Designing a minibinder against a hydrogenase maturation protease

How can a small protein cover exposed hydrocarbon without stranding the polar groups beside it? This site on the hydrogenase maturation protease of Methylocystis bryophila poses that problem, mixing leucine, isoleucine and phenylalanine with aspartates and amides across helices and loops. All structures and binding effects here are model predictions, and experiments might disagree.

Target sequence: MNLNDDARPRWLIFAVGNPSRGDDALGPMLIDQLEQWLATAGALPMDLVLLTDFQWQIDNALDLKNIDVAIFADASVRGDASFETAPLAPQFDASHSTHALSPACVLAVAAQLGQNLPQAWLLSMPGRDFELGAPLSAEARSTLDDAFAYLCASLETGRLEAIRP

Starting binder, 81 residues: MEKRRPLSSEEQQERVAELRRLGEIARANGPSLLNQLVKIPGNPETDDEPIYARLNDDGSLEELSAEEYERLRRERLRAAR

The predicted pose of the binder on its target:
Amino acid sequence: MNLNDDARPRWLIFAVGNPSRGDDALGPMLIDQLEQWLATAGALPMDLVLLTDFQWQIDNALDLKNIDVAIFADASVRGDASFETAPLAPQFDASHSTHALSPACVLAVAAQLGQNLPQAWLLSMPGRDFELGAPLSAEARSTLDDAFAYLCASLETGRLEAIRP
Amino acid sequence: MEKRRPLSSEEQQERVAELRRLGEIARANGPSLLNQLVKIPGNPETDDEPIYARLNDDGSLEELSAEEYERLRRERLRAAR
Repeated sequence: MNLNDDARPRWLIFAVGNPSRGDDALGPMLIDQLEQWLATAGALPMDLVLLTDFQWQIDNALDLKNIDVAIFADASVRGDASFETAPLAPQFDASHSTHALSPACVLAVAAQLGQNLPQAWLLSMPGRDFELGAPLSAEARSTLDDAFAYLCASLETGRLEAIRP
Repeated sequence: MEKRRPLSSEEQQERVAELRRLGEIARANGPSLLNQLVKIPGNPETDDEPIYARLNDDGSLEELSAEEYERLRRERLRAAR
């Protein structure tokens, strides 16, 4: 992390999901809504990068270079009430059969590259229906609205807090 | 709002070197980090095309055509469901 207090912090929000699979669209839709909001938002206290993809990959460790705060967002299959945020620490995955990396693994790769790591958070949005071609469920819409409002507030203040359902 | 910024040819070459380091990390830390698809942005205003590549099982970087990259990416997304 650069310790120069005159520099604006750099934030990354990186959401993943398949928009063709019902509530798995939560991540890409969150980024879409943030993009629309930024077109009308006033000045923010940070530089902001918004990324979306179907899943995280090893080269996403390079997207963390010079990022002070990283928020990784994803739909979850658990049926809890609303979204959750939690701090992330770097940790290599144990899986050997698929190549979808966890965000903790992305952080671990960045650490292996010798990069200063951002303060990292996982934002989880529970989904209910992941059927191919399904629309976003009403429950997922409500969760998306809540997560979006939380992120807008965090971006306006430059602060994040853990949120548990 | 920022997307991944365009890269000059010189910046693309630096990114290739970084990806080779990722190959070394992947070999050292297990096969789940191998066979990853990567895209290095280009710059359409300067005719610098993107570089599409695969991190092979041995950690080496193999350049792909855009068509082959997209086919493999779609196959991986189908399998990940």

Every replacement is made in the binder, on the running best, which is initially the starting design. Residues of the protease are marked as the target's.

Problem: Does Gln36Met/Ala53Leu leave predicted binding unchanged?

Solution: Yes, essentially, so the starting design stays. In the binder's first strand, Gln36 touches target Ile58 and hydrogen-bonds to its backbone. Methionine gives up that bond but lies against target Gln57 and Ile58, possibly an even trade. Position 53, in the second strand, makes no lasting contact either way.

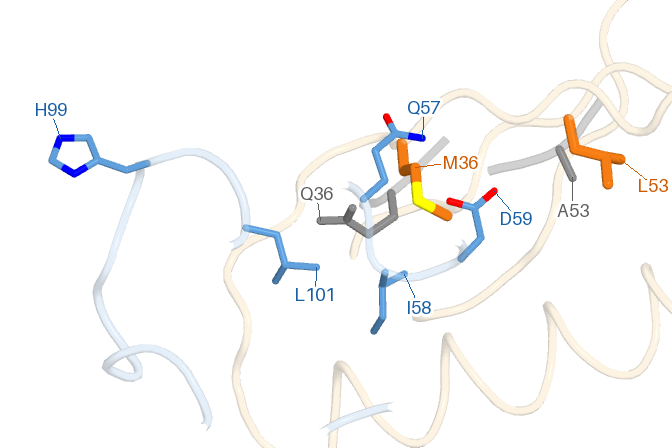
Gln36Met/Ala53Leu near target Gln57, Ile58 and Asp59, with old side chains gray, new ones orange and target residues blue. These views use one predicted model apiece and draw its polar contacts as dashes; some don't hold up in repeat predictions, and the text doesn't count them.

Problem: Tell me if Glu2Tyr compromises binding in the model.

Solution: No, predicted binding is intact but no better, and the replacement is dropped. Glu2, in the N-terminal loop, has no regular partner, and tyrosine only grazes target Asp53, probably too lightly to matter.

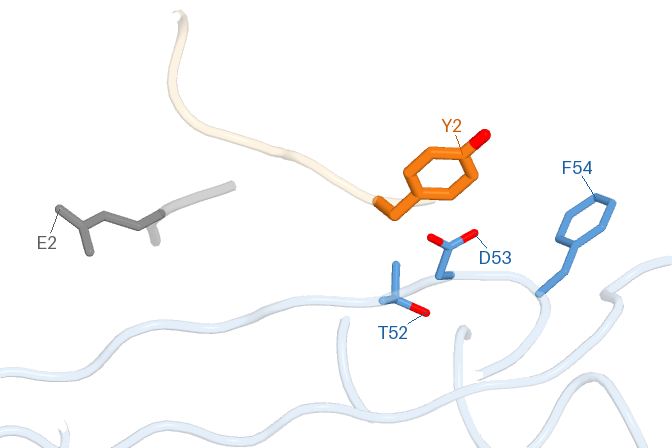
Glu2Tyr beside target Thr52, Asp53 and Phe54, with the old binder overlaid on the new pose.

Problem: Would Glu2Met likely compromise the binder's predicted hold on the target?

Solution: Unlikely; the hold probably stays the same, as does the running best. Methionine reaches target Pro19, Asp53 and Phe54, and binder Lys3 pairs its backbone with that of target Thr52. Perhaps pinning a flexible tail costs as much as these contacts return.

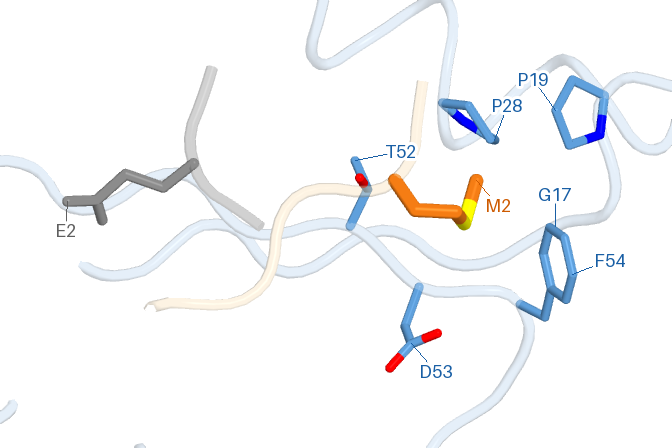
Glu2Met with target Pro19, Asp53 and Phe54, the old binder superimposed on the new pose.

Problem: Does Leu19Tyr/Leu22Ala bring about stronger predicted binding than that of the running best?

Solution: No, it weakens greatly, and the pair is discarded. In the first helix, Leu22 nestles among target Ile58, Asp59, Leu62 and Leu113, whereas alanine reaches only Ile58. Tyr19 covers part of that surface and hydrogen-bonds to the backbone of target Asp59, which the old leucine merely brushes. A gap left in a greasy patch is a plausible cause, though neither replacement is tested alone.

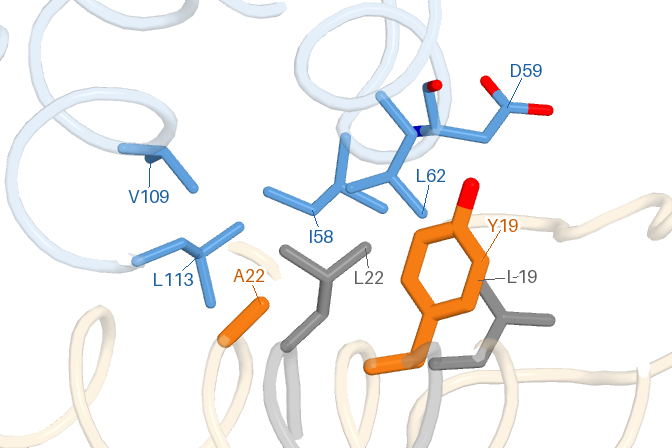
Leu19Tyr/Leu22Ala with target Ile58, Asp59, Leu62 and Leu113.

Problem: What does Pro31Met/Leu33Trp/Asn35Glu/Val38Ala do to predicted affinity for the target?

Solution: It reduces it sharply, and nothing is kept. Leu33, in the loop after the first helix, fits among target Ile58, Phe92, Leu101 and Cys105. Tryptophan touches only target Ala100 and Leu101, suggesting it is too bulky for the hollow. Met31 trades target His96 for Phe92, Ala38 loses target Asp59, and position 35 stays unengaged. The binder also settles differently, losing the backbone hydrogen bond from its Leu37 to target Gln57.

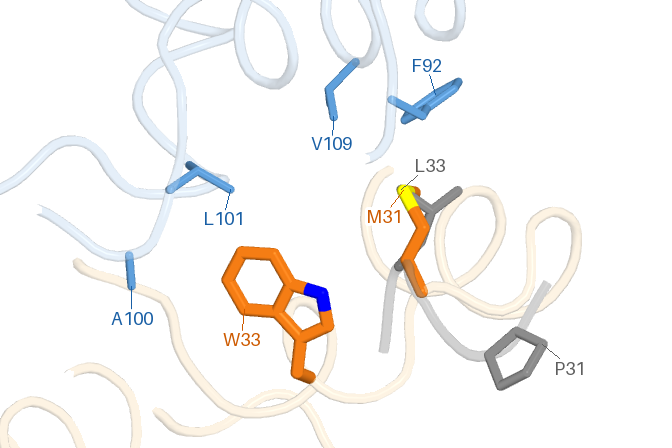
Leu33Trp and Pro31Met near target Phe92, Ala100 and Leu101, with the old binder overlaid on the new pose.

Problem: Is modelled binding unchanged by Arg4Glu/Leu19Pro/Arg21His/Leu37Phe?

Solution: No, it falls steeply, so the starting design remains. Reversing the charge at position 4 removes a salt bridge to target Asp63, and Phe37 lacks the backbone bond to target Gln57. His21 still meets target Leu113. Proline may distort the first helix, where binder Leu22 loses target Asp59 and Leu62. Any of these losses could contribute.

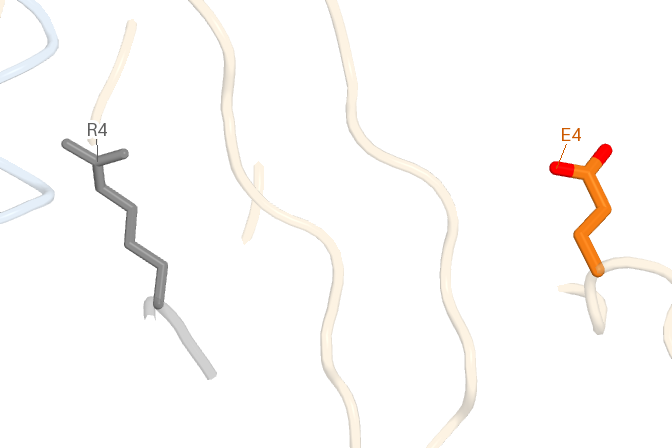
Arg4Glu, with the old binder superimposed on the new pose and no target residue near enough to draw.

Problem: Tell me whether Ser32Gln/Glu70Phe is expected to compromise binding.

Solution: No, expected binding holds level, and the pair is set aside. Ser32 skims a target loop, while the longer glutamine hydrogen-bonds to the backbone of target Asp93. A bond in an exposed loop may simply replace one to water. Position 70, in the second helix, stays clear of the target.

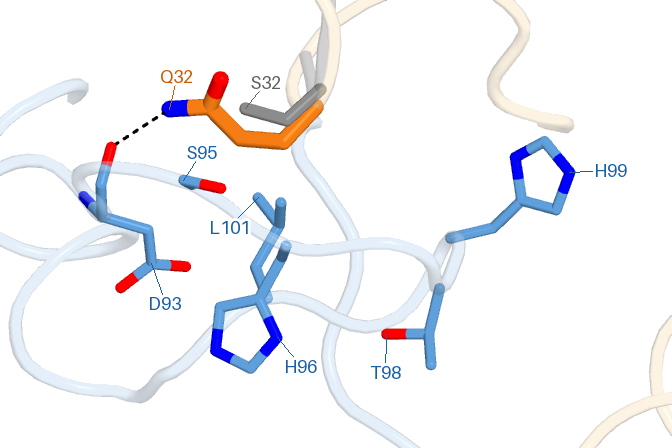
Ser32Gln beside target Asp93, His96 and Leu101.

Problem: Would Leu77Glu likely loosen the modelled hold on the target?

Solution: Unlikely; the hold would probably tighten, and this becomes the running best. Both leucine and glutamate lie against target Phe54 from the second helix. Glutamate may suit a partly exposed spot, offering its methylenes to the ring and its charge to water, but the contacts alone do not explain the gain. Binder Leu33 also reaches target Val109, as it does in earlier designs that gain nothing.

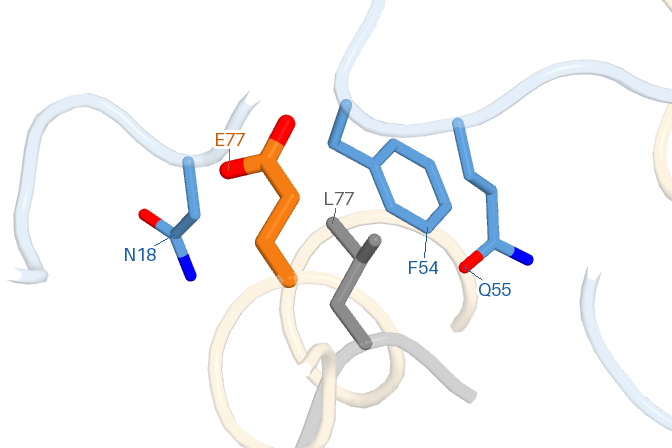
Leu77Glu with target Asn18, Phe54 and Gln55.

Problem: Does Ile25Glu/Leu33Pro give stronger computed binding than the running best?

Solution: No, it roughly matches it and is not kept. Ile25, in the first helix, rests on target Gln112 and Leu113, while glutamate only brushes Gln112. Compact, nonpolar Pro33 retains all of leucine's partners. The binder repositions, bringing its Arg15 into a salt bridge with target Asp59 and its Leu22 onto target Val109, which may offset the losses.

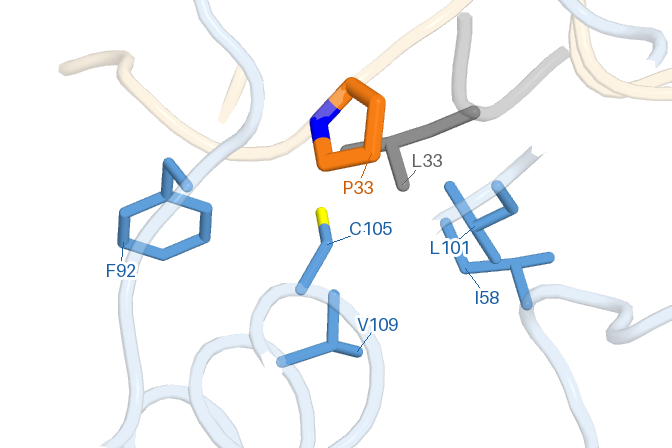
Leu33Pro among target Ile58, Phe92, Leu101, Cys105 and Val109.

Problem: A basic question: what does Ala17Glu/Glu70Arg do to predicted affinity?

Solution: It raises it, and both replacements are carried forward. Neither helical position engages the target, before or after. The binder's tail gains contacts, Met1 with target Leu38 and Leu50 and Glu2 through a salt bridge with target Arg10. The new charges might act indirectly, but the cause is unclear.

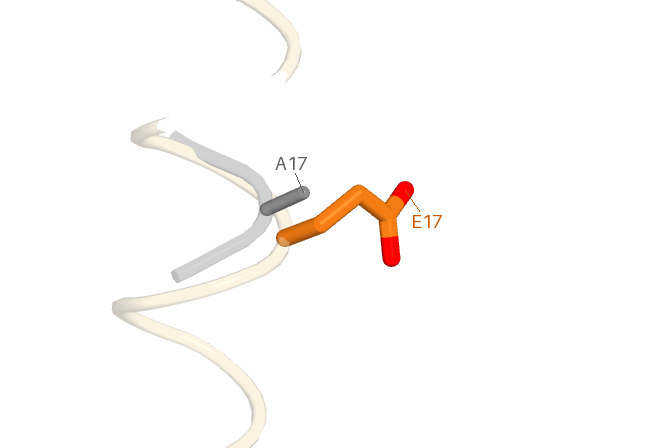
Ala17Glu, with no target residue close enough to be shown.

Problem: Does Glu18Ile/Ser32Glu/Gly42Asn/Ser60Thr leave predicted binding where it is?

Solution: No, it goes up, making this the running best. In the first helix, Ile18 gives up glutamate's salt bridge to target Lys65 but offers target Leu62 a fully nonpolar neighbor. Glu32 rests against target Cys105, while positions 42 and 60 remain out of contact. New hydrogen bonds join binder Arg21 to the backbone of target Gln112, the backbone of binder Lys39 to target Asp59, and binder Tyr69 to target Gln57. The recent tail contacts vanish, suggesting they are dispensable. No single replacement can claim the gain.

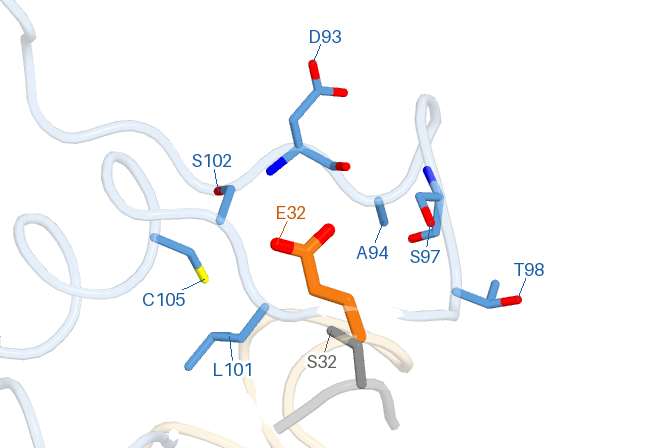
Ser32Glu near target Ser97, Leu101 and Cys105.

Problem: Tell me if Ile18Met compromises computed binding.

Solution: No, computed binding is about the same, and isoleucine stays. Methionine keeps target Leu62 and extends to target Leu113. Either nonpolar side chain seems adequate here.

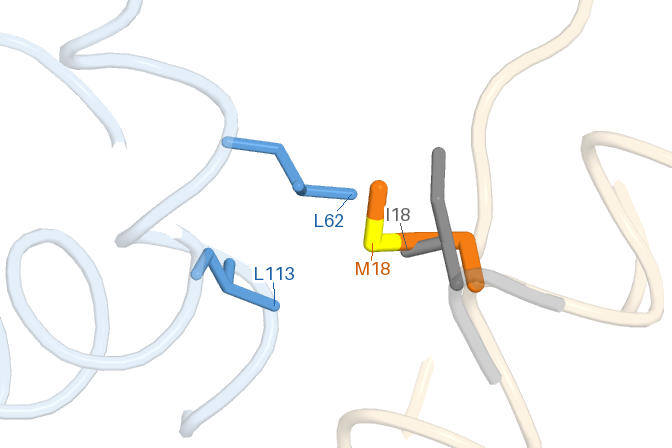
Ile18Met with target Leu62 and Leu113.

Problem: Would Ile25Ala/Glu32Ser likely compromise the predicted hold?

Solution: Yes, probably severely, so both are rejected. Ile25 now spans target Phe92, Val109, Gln112 and Leu113, and alanine keeps only Gln112. Ser32 leaves target Cys105 to hydrogen-bond with the backbone of target Asp93. Lost nonpolar cover may matter, but since glutamate is tolerated at 25 in an earlier pairing, the change at 32 may share responsibility.

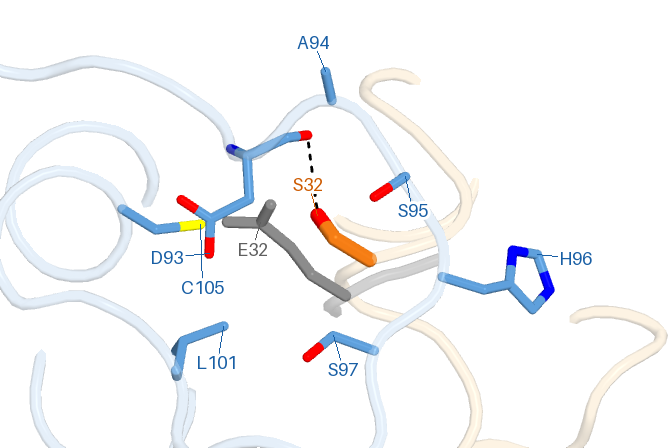
Glu32Ser near target Asp93, Leu101 and Cys105.

Problem: Does Leu37His/Ala80His strengthen modelled binding beyond the running best?

Solution: No, it becomes far weaker, and the pair is dropped. His37 loses the backbone bond to target Gln57, so the side chain may help position the strand. Near the C-terminus, Ala80 touches target Phe54 and bonds through its backbone to target Arg21; histidine instead bonds to target Gln55. Binder Arg73 and Arg76 leave target Phe54 too, as though the second helix were displaced.

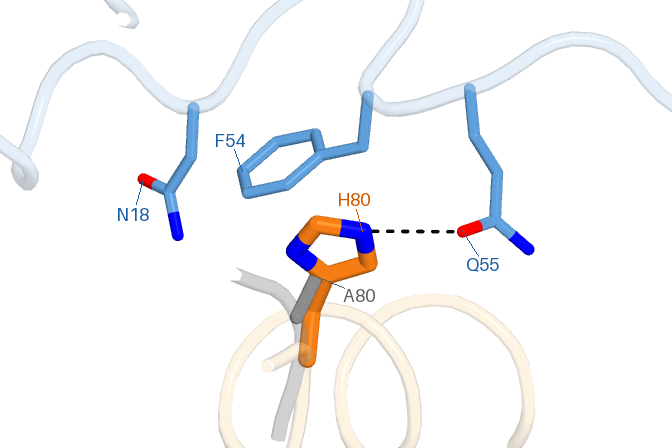
Ala80His with target Asn18, Phe54 and Gln55.

Problem: What does Glu32Ser/Gln36Met/Ile51Leu/Glu77Ile do to expected affinity?

Solution: It lowers it greatly, and the running best stands. Ser32 exchanges target Cys105 for His96, Met36 leans more fully on target Ile58 and Leu101, and position 51 stays out of contact. Ile77 keeps target Phe54 but lacks the backbone bond that Glu77 now makes to target Asn18, and binder Arg73 and Arg76 again leave the ring. With Gln36Met tolerated earlier, losing the glutamates is the likelier cause.

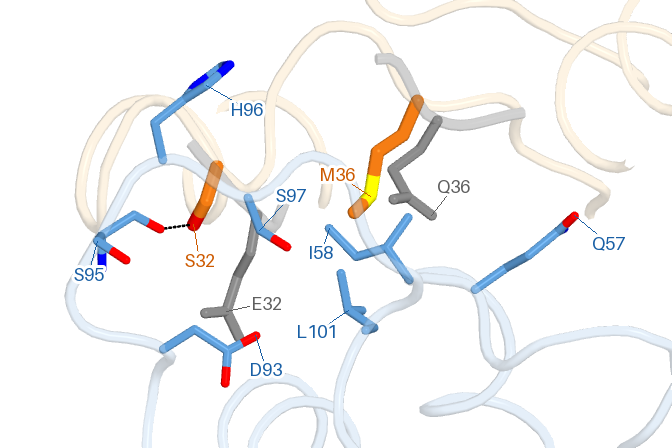
Glu32Ser and Gln36Met near target Ile58, His96 and Leu101.

Problem: Does Leu37Gln/Lys39Arg/Arg73Trp/Glu77Val leave predicted binding unchanged?

Solution: No, it drops a long way, and none is retained. Gln37 and Arg39 lose the strand's backbone bonds to target Gln57 and Asp59. Trp73 touches target Asp53 and Phe54 but lacks arginine's salt bridge to Asp53 and hydrogen bond to Gln57. Val77 loses the bond to target Asn18. Nonpolar contact apparently cannot make up for this polar network.

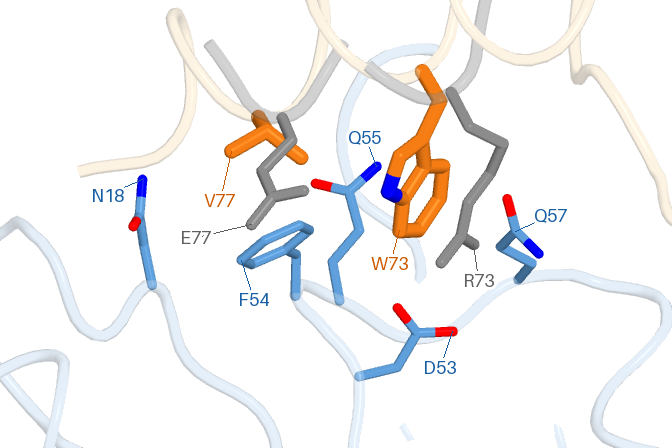
Arg73Trp and Glu77Val with target Asn18, Asp53, Phe54 and Gln57.

The best design overall carries Ala17Glu/Glu18Ile/Ser32Glu/Gly42Asn/Ser60Thr/Glu70Arg/Leu77Glu. It is predicted to bind far better than the start, with a confidently modelled interface.

Final binder: MEKRRPLSSEEQQERVEILRRLGEIARANGPELLNQLVKIPNNPETDDEPIYARLNDDGTLEELSAEEYRRLRRERERAAR

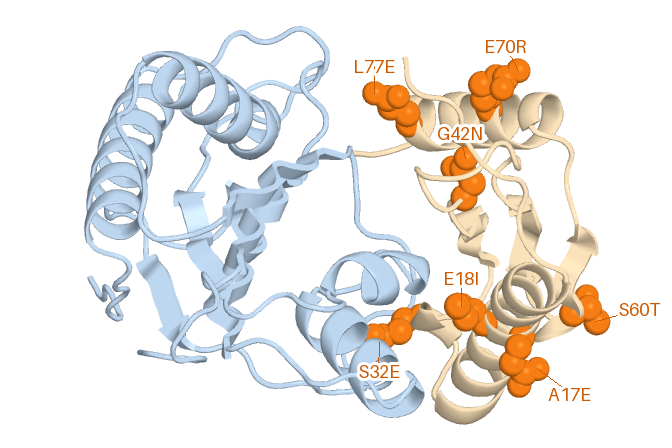
The final complex, target pale blue and binder pale orange, with side chains that differ from the start as orange spheres.

What does this target want? The predictions favor medium-sized nonpolar side chains over its Ile58, Leu62, Phe92, Val109 and Leu113: isoleucine or methionine at binder position 18, leucine at 22, isoleucine at 25, and leucine or perhaps proline at 33. They favor a strand whose backbone bonds to target Gln57 and Asp59, with Leu37 preserved, and a second helix against target Phe54, with Arg73 bridging to target Asp53, glutamate at 77 and small Ala80. Glutamate at 32 also appears useful.

The predictions disfavor designs that shrink binder position 22 or 25 to alanine, put tryptophan at 33 or proline at 19, replace Leu37, or exchange Arg73 and Glu77 for hydrophobic residues, although each warning rests on combined replacements. Extra contacts from position 2 bring no predicted benefit.